# Mutating a minibinder against a molybdopterin-binding protein

The target is a molybdopterin-binding protein from Bacteroidota, or possibly one domain of it.

Target sequence: MKLKFILHVSLLTVFSVLNAQQNIKPTESIKVFGAVKNSITFNIDDLDKLPKTRVKDLVIYNPVGEIKDILSGMRGVLLKNALSAIQYDYEKPRELNEFYFVLKASDGYKAVFSWNEIYNTEAGNQYFIITEIQGKTLDQIPNRIIFLSAADLKTGRRYIKGLSEIEVKKAD

Starting binder: SEEESSEESEAKKAELVAFLKRLVKKYQSKLKAARKSGKDISALIAVIRELMKALEASPKISNYEELFRFVARAVNRVRDILQ

Co-folded model of the target and the binder:
Amino acid sequence: MKLKFILHVSLLTVFSVLNAQQNIKPTESIKVFGAVKNSITFNIDDLDKLPKTRVKDLVIYNPVGEIKDILSGMRGVLLKNALSAIQYDYEKPRELNEFYFVLKASDGYKAVFSWNEIYNTEAGNQYFIITEIQGKTLDQIPNRIIFLSAADLKTGRRYIKGLSEIEVKKAD
Amino acid sequence: SEEESSEESEAKKAELVAFLKRLVKKYQSKLKAARKSGKDISALIAVIRELMKALEASPKISNYEELFRFVARAVNRVRDILQ
């Protein structure tokens, strides 16, 4: 943890900041991979082609039940529709019961949804990739793809800013 | 909902007012840090001004749904300033 560690941390921090500034673009994409026959990638333009739904005004609660944020004027794409092109890697259709999704933010934050939760419950009609807040589209605010569940009690737990990957997994 | 009790409504309004107070404290801390580091503070001053106005007006709004929309609009104005 001596001089070498300090030098490595300082160099990595500077490099990361410079790369972030040079690589910041108005558009982001989501990669879907894992227990699927073929990976798929979609970006903001691909999301714009999907049906949009008005999302109710939402209080974001932190885990202790305090208001963290209030979101309004939202529209989004249902997660079930965004994932509709997936060809799952199974032999029997009943195996879908064993599938789940790990939604991953660029900063490493993760949340999990099962196939049944998305496609076989009413709550699945409240899972959104957000495309508009306060009437502003993603190109008018920092380019981070946002996911939220409007069905959760502690809404902050599965509130993902900077969604970048969705790993499809099958229970072993 | 239409059947929200007077006590529940008061608690939910207090929750919104407490949120505004926490936001004021948050941005006052950010302003202090920005001054210490010599950063531009104009947006932070504008944010704090907007939040203080919302906080001052909030006790005058007795209906919960009206207060919720009022606070939501204030948060959206903060987003606009910070853009």

All structures and binding effects described here come from computation, not from measurement.

## R22V+I45T+L51Y+F68L

Q: Is R22V+I45T+L51Y+F68L predicted to raise, lower, or preserve binding relative to the starting binder?

A: Raise it. On binder helix 3, F68 lies against target D57, V59 and I70; the smaller leucine keeps the two hydrophobic partners. On helix 1, R22V gives up a hydrogen bond to the backbone of target I67. Positions 45 and 51, on helix 2, make no lasting target contact before or after.

The binder also shifts: its E15 leaves target I67, its F19 leaves target D69, and its D80 loses a salt bridge to target K136. These losses do not explain the gain, and no single mutation can take the credit. This variant becomes the reference, the design on which mutations are made and against which they are judged.

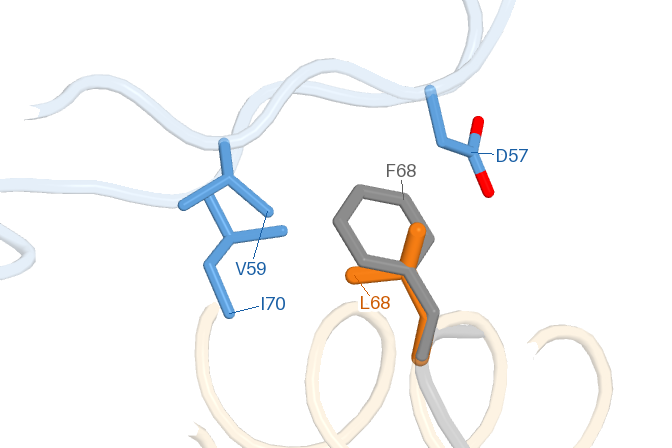
F68L with the old binder laid onto the new pose, showing the old side chain in gray, the new in orange, and target D57, V59 and I70 in blue. In every panel, a dashed line is a polar contact in that particular model; the text goes by what most predictions agree on, which may be fewer bonds.

## R69I

Q: Is R69I expected to increase affinity for the target?

A: No; a decrease is expected. At this helix 3 position, arginine and isoleucine both only graze target D57. Losing a positive charge near that aspartate may be the cost, even though binder D80 regains its salt bridge to target K136. The reference keeps R69.

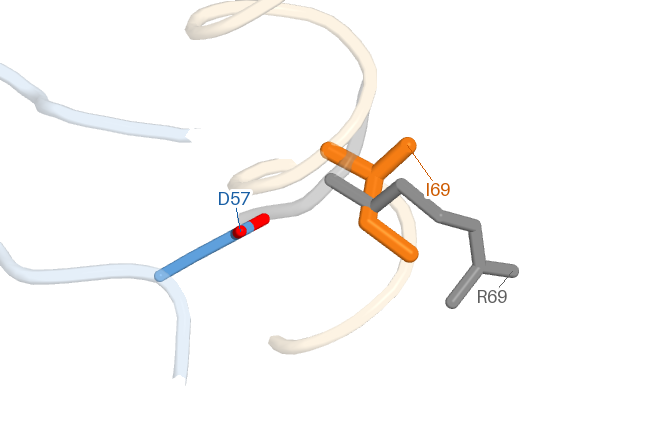
R69I beside target D57.

## E15I

Q: Does E15I make a better or a worse binder in the predictions?

A: A worse binder. E15, on helix 1, hydrogen-bonds to target Y61 and rests against it. Isoleucine has no polar side-chain group and meets target I67 instead, which apparently does not repay the loss. E15 stays.

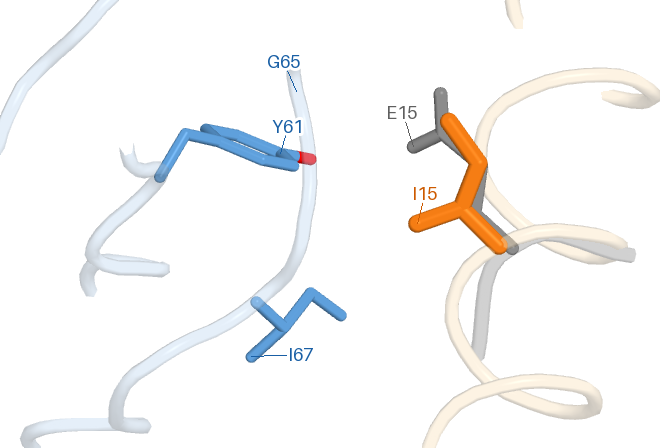
E15I with target Y61, G65 and I67.

## N76D

Q: After N76D, is the binder predicted to bind more or less tightly?

A: Apparently neither; binding looks about the same. Both side chains reach from helix 3 to hydrogen-bond with target S72 and lie against target Q134, so shape and hydrogen bonding may matter more here than charge. Binder L68 also picks up target D57. The mutation is not carried forward.

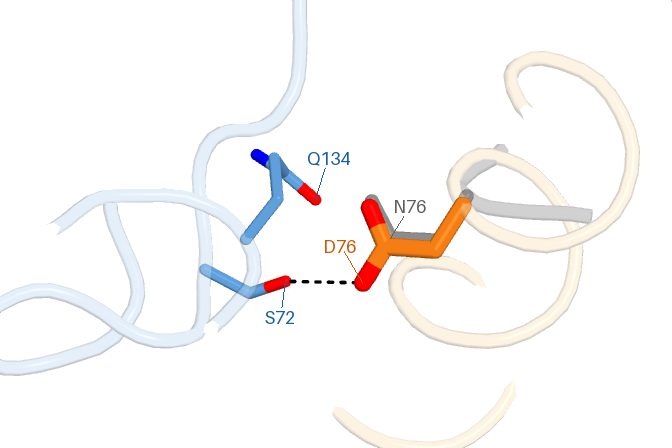
N76D with target S72 and Q134.

## L82F

Q: Would L82F be a gain or a loss for binding?

A: A predicted loss. Neither leucine nor the bulkier phenylalanine holds a steady target contact from this spot at the end of helix 3, so the contacts do not explain the result. L82 remains.

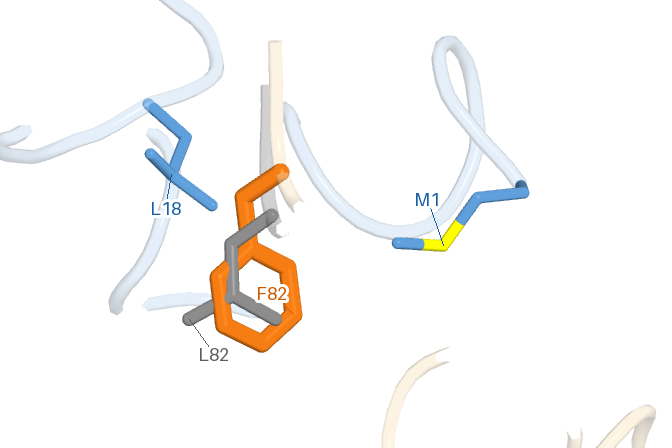
L82F with target M1 and L18, the old binder laid onto the new pose.

## A72Q

Q: Does A72Q raise, lower, or preserve computed binding?

A: It lowers it sharply. A72, on helix 3, lightly brushes target I70 and S72. With glutamine, the binder cannot be placed reliably on the target. A plausible reading is that the helix approaches too closely here to admit a long polar side chain. Alanine is retained.

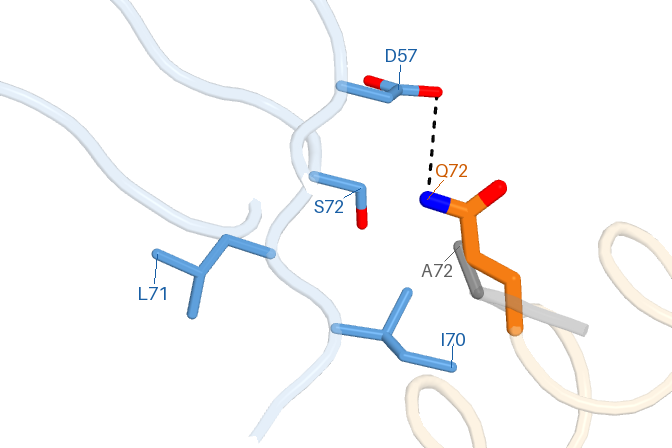
A72Q with target D57, I70, L71 and S72.

## R79K

Q: Is R79K expected to increase affinity for the target?

A: Yes, an increase is expected. Like arginine, lysine on helix 3 forms a salt bridge with target D69 and leans on target Q134. Next door, binder D80 recovers its salt bridge to target K136. Lysine's smaller charged tip may fit this spot better, though its own partners are unchanged. This variant becomes the reference.

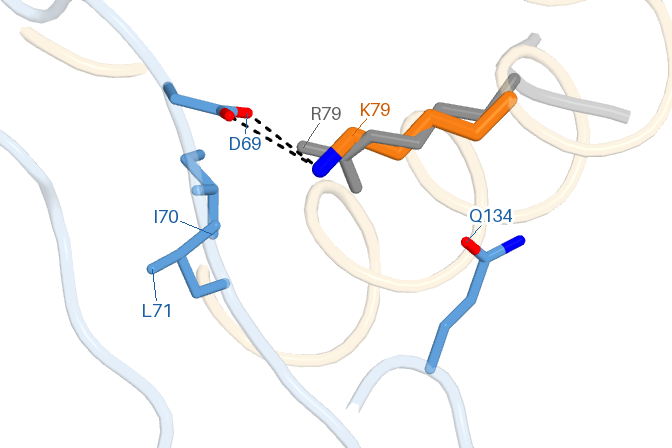
R79K with target D69, I70, L71 and Q134.

## L68M

Q: Does L68M turn the reference into a better or a worse binder?

A: A worse one, by prediction. Methionine keeps leucine's contacts from helix 3 to target D57 and I70. Binder A72 gains contact with target I70 and binder N76 a hydrogen bond to target Q134, but binder E15 no longer rests against target Y61. The longer, more flexible side chain may seat the binder less well. L68 stays.

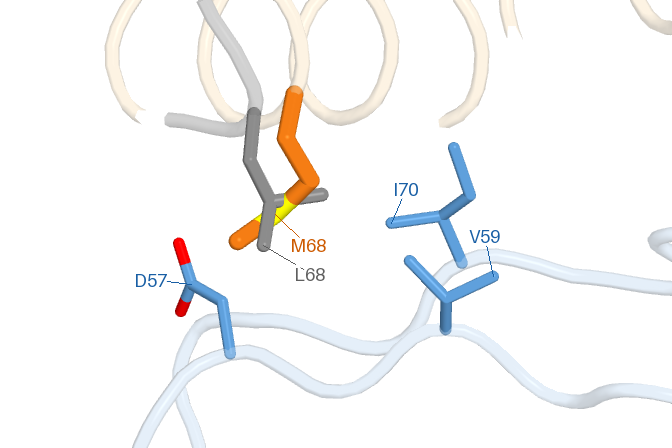
L68M with target D57, V59 and I70.

## V75T

Q: After V75T, is modelled binding tighter or weaker?

A: Weaker, it seems. Both residues, on helix 3, only skim target D69 and I70. Threonine swaps a methyl for a hydroxyl, which may be poorly suited to the neighborhood of hydrophobic I70. A new hydrogen bond from binder K79 to the backbone of target I70 does not rescue the variant, and V75 is kept.

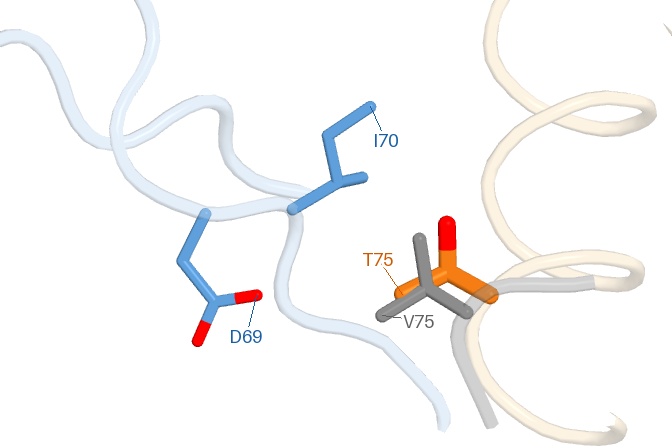
V75T with target D69 and I70.

## L16D+F19V+Y64V+D80S

Q: Would L16D+F19V+Y64V+D80S be a gain or a loss for binding?

A: A large predicted loss. On helix 1 of the reference, F19 covers target I67 and I70, with L16 at their edge. On helix 3, Y64 brushes target V59 and D80 pairs with target K136. The variant has no dependable binding pose. Shrinking two aromatics and adding a charge beside a hydrophobic patch probably spoils the packing, but the four effects cannot be separated. None is adopted.

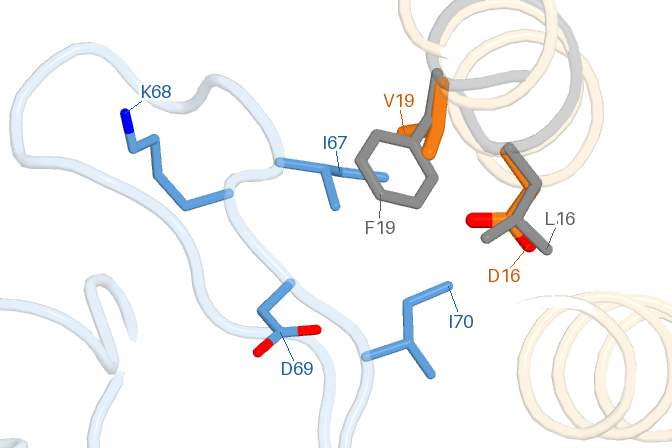
F19V and L16D with target I67, K68, D69 and I70, the variant laid onto the reference's pose.

## L68R

Q: Is L68R predicted to raise, lower, or preserve binding?

A: Lower it greatly. Arginine reaches from helix 3 to form a salt bridge with target D57 and touch target V59, but leucine's contact with target I70 disappears, as does the packing of binder E15 against target Y61. A charge pair seems a poor substitute for that fit. The reference stands.

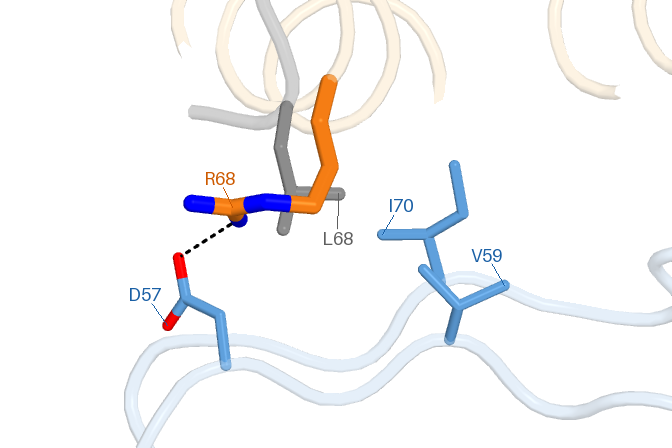
L68R with target D57, V59 and I70.

## D80L

Q: Is D80L expected to increase affinity for the target?

A: No; little change is expected. Leucine on helix 3 forfeits the salt bridge to target K136 and finds no stable partner. That bridge thus appears dispensable, perhaps because water competes for both charges, and it is a doubtful explanation for the gain from R79K. The reference keeps D80.

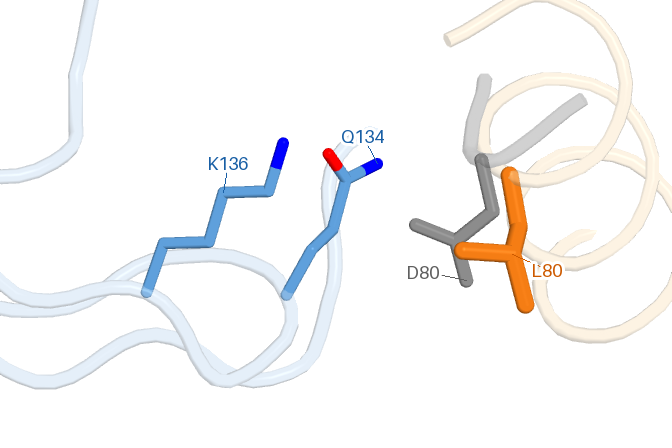
D80L with target Q134 and K136.

## E15F+A72H+K79N+D80K

Q: Does E15F+A72H+K79N+D80K give a better or a worse binder?

A: A far worse binder is predicted. It docks differently, abandoning the links from binder E15, K79 and D80 to target Y61, D69 and K136, respectively. On helix 1, F15 now lies among target L50, P51, V77, N81 and A82. On helix 3, H72 hydrogen-bonds to the backbone of target A85 and I86, N79 bonds to target N38, and K80 has no lasting partner. Crowding at binder position 72 would agree with A72Q, but this variant isolates no cause. It is set aside.

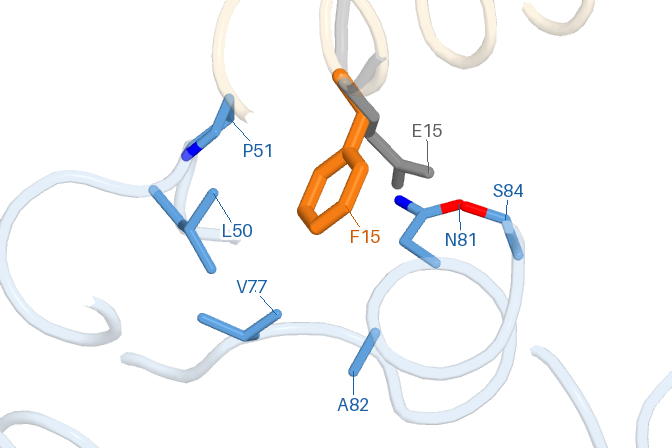
E15F with target L50, P51, V77, N81, A82 and S84, the old binder laid onto the new pose.

## E15Q+L44Y+V71A+R73K

Q: After E15Q+L44Y+V71A+R73K, does the binder hold the target more or less tightly?

A: Apparently neither; computed binding is comparable. On helix 1, Q15 trades target Y61 for a hydrogen bond to the backbone of target G65 and contact with target I67. On helix 3, V71A loosens contact with target I70 while binder V75 closes onto it, possibly compensating. Binder positions 44 (helix 2) and 73 (helix 3) have no steady target partners either way. The Y61 contact is therefore replaceable, at least in this combination. The reference is unchanged.

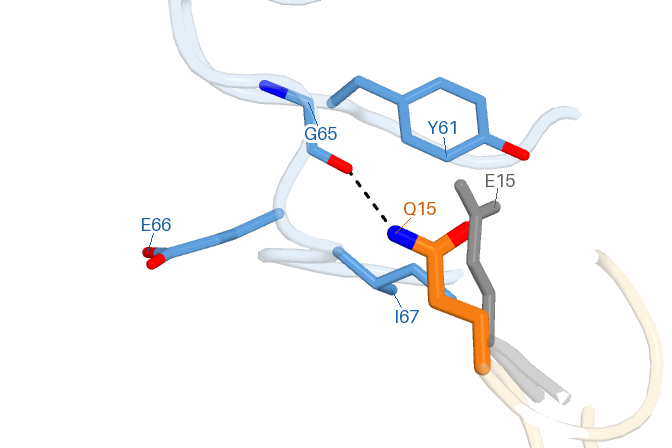
E15Q with target Y61, G65, E66 and I67.

## R69G

Q: Would R69G be a gain or a loss for predicted binding?

A: Neither one. Glycine on helix 3, like arginine, scarcely meets target D57, while binder A72 now settles against that residue. Glycine removes the charge too, so charge loss alone cannot explain R69I; isoleucine's branched, hydrophobic bulk may be the problem. R69 stays.

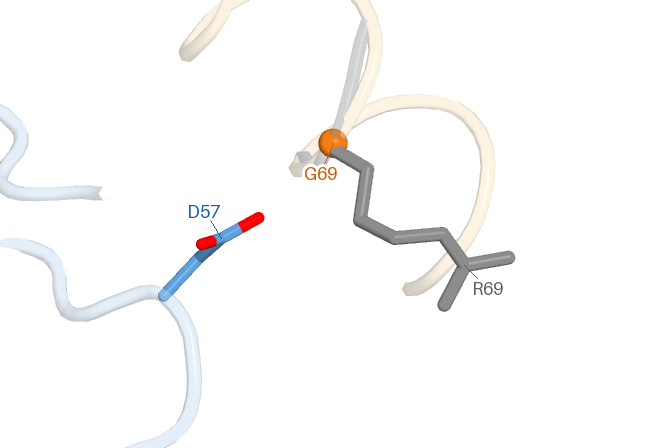
R69G beside target D57, the old binder laid onto the new pose.

## L68I

Q: Does L68I raise, lower, or preserve modelled binding?

A: It lowers it sharply. Isoleucine touches target V59 in place of D57 and I70. Binder L16 gains contact with target I67, while binder E15 stops resting against target Y61. Leucine and isoleucine are isomers, so shape is the likely cause: branching nearer the backbone of helix 3 may keep the side chain from target I70. L68 is retained.

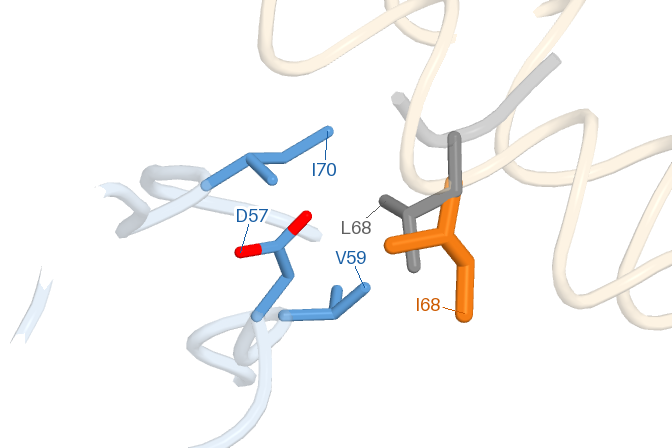
L68I with target D57, V59 and I70.

## R22V+I45T+L51Y+F68L+R79K

The best design overall carries these five mutations. It is predicted to bind far better than the starting binder, with a confidently modelled interface.

Final binder: SEEESSEESEAKKAELVAFLKVLVKKYQSKLKAARKSGKDISALTAVIREYMKALEASPKISNYEELLRFVARAVNRVKDILQ

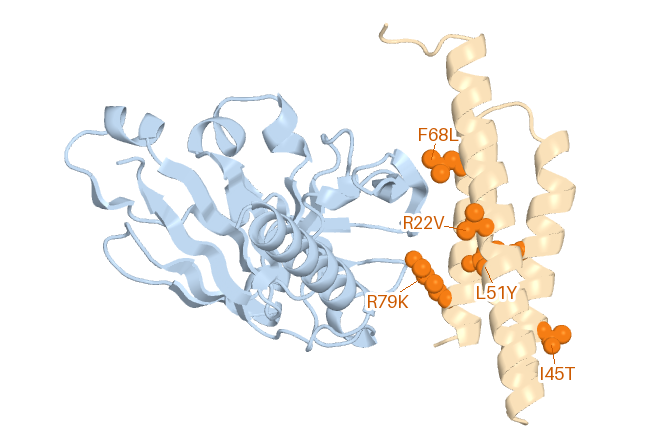
The whole final complex, with the target in pale blue, the binder in pale orange, and side chains that differ from the start as orange spheres.

The predictions favor a binder that covers the target's hydrophobic strand residues I67 and I70, here with binder F19, L68 and V71. Position 68 is particular about shape, preferring leucine to methionine and strongly to isoleucine or arginine. Nearby, small alanine is favored at binder position 72 and nonpolar valine at 75. Support for an aromatic F19 and a nonpolar L16 rests on their contacts and one combined variant, while V71 tolerates alanine in another.

Around this patch, the predictions favor polar partners: lysine at binder position 79 for target D69, asparagine or aspartate at 76 for target S72, and probably a hydrogen-bonding side chain at 15, where glutamate meets target Y61. The salt bridge from binder D80 appears optional. They disfavor bulk at binder position 72, isoleucine at 15 or 69, phenylalanine at 82 and, especially, trading the contact between binder L68 and target I70 for another interaction, even a salt bridge.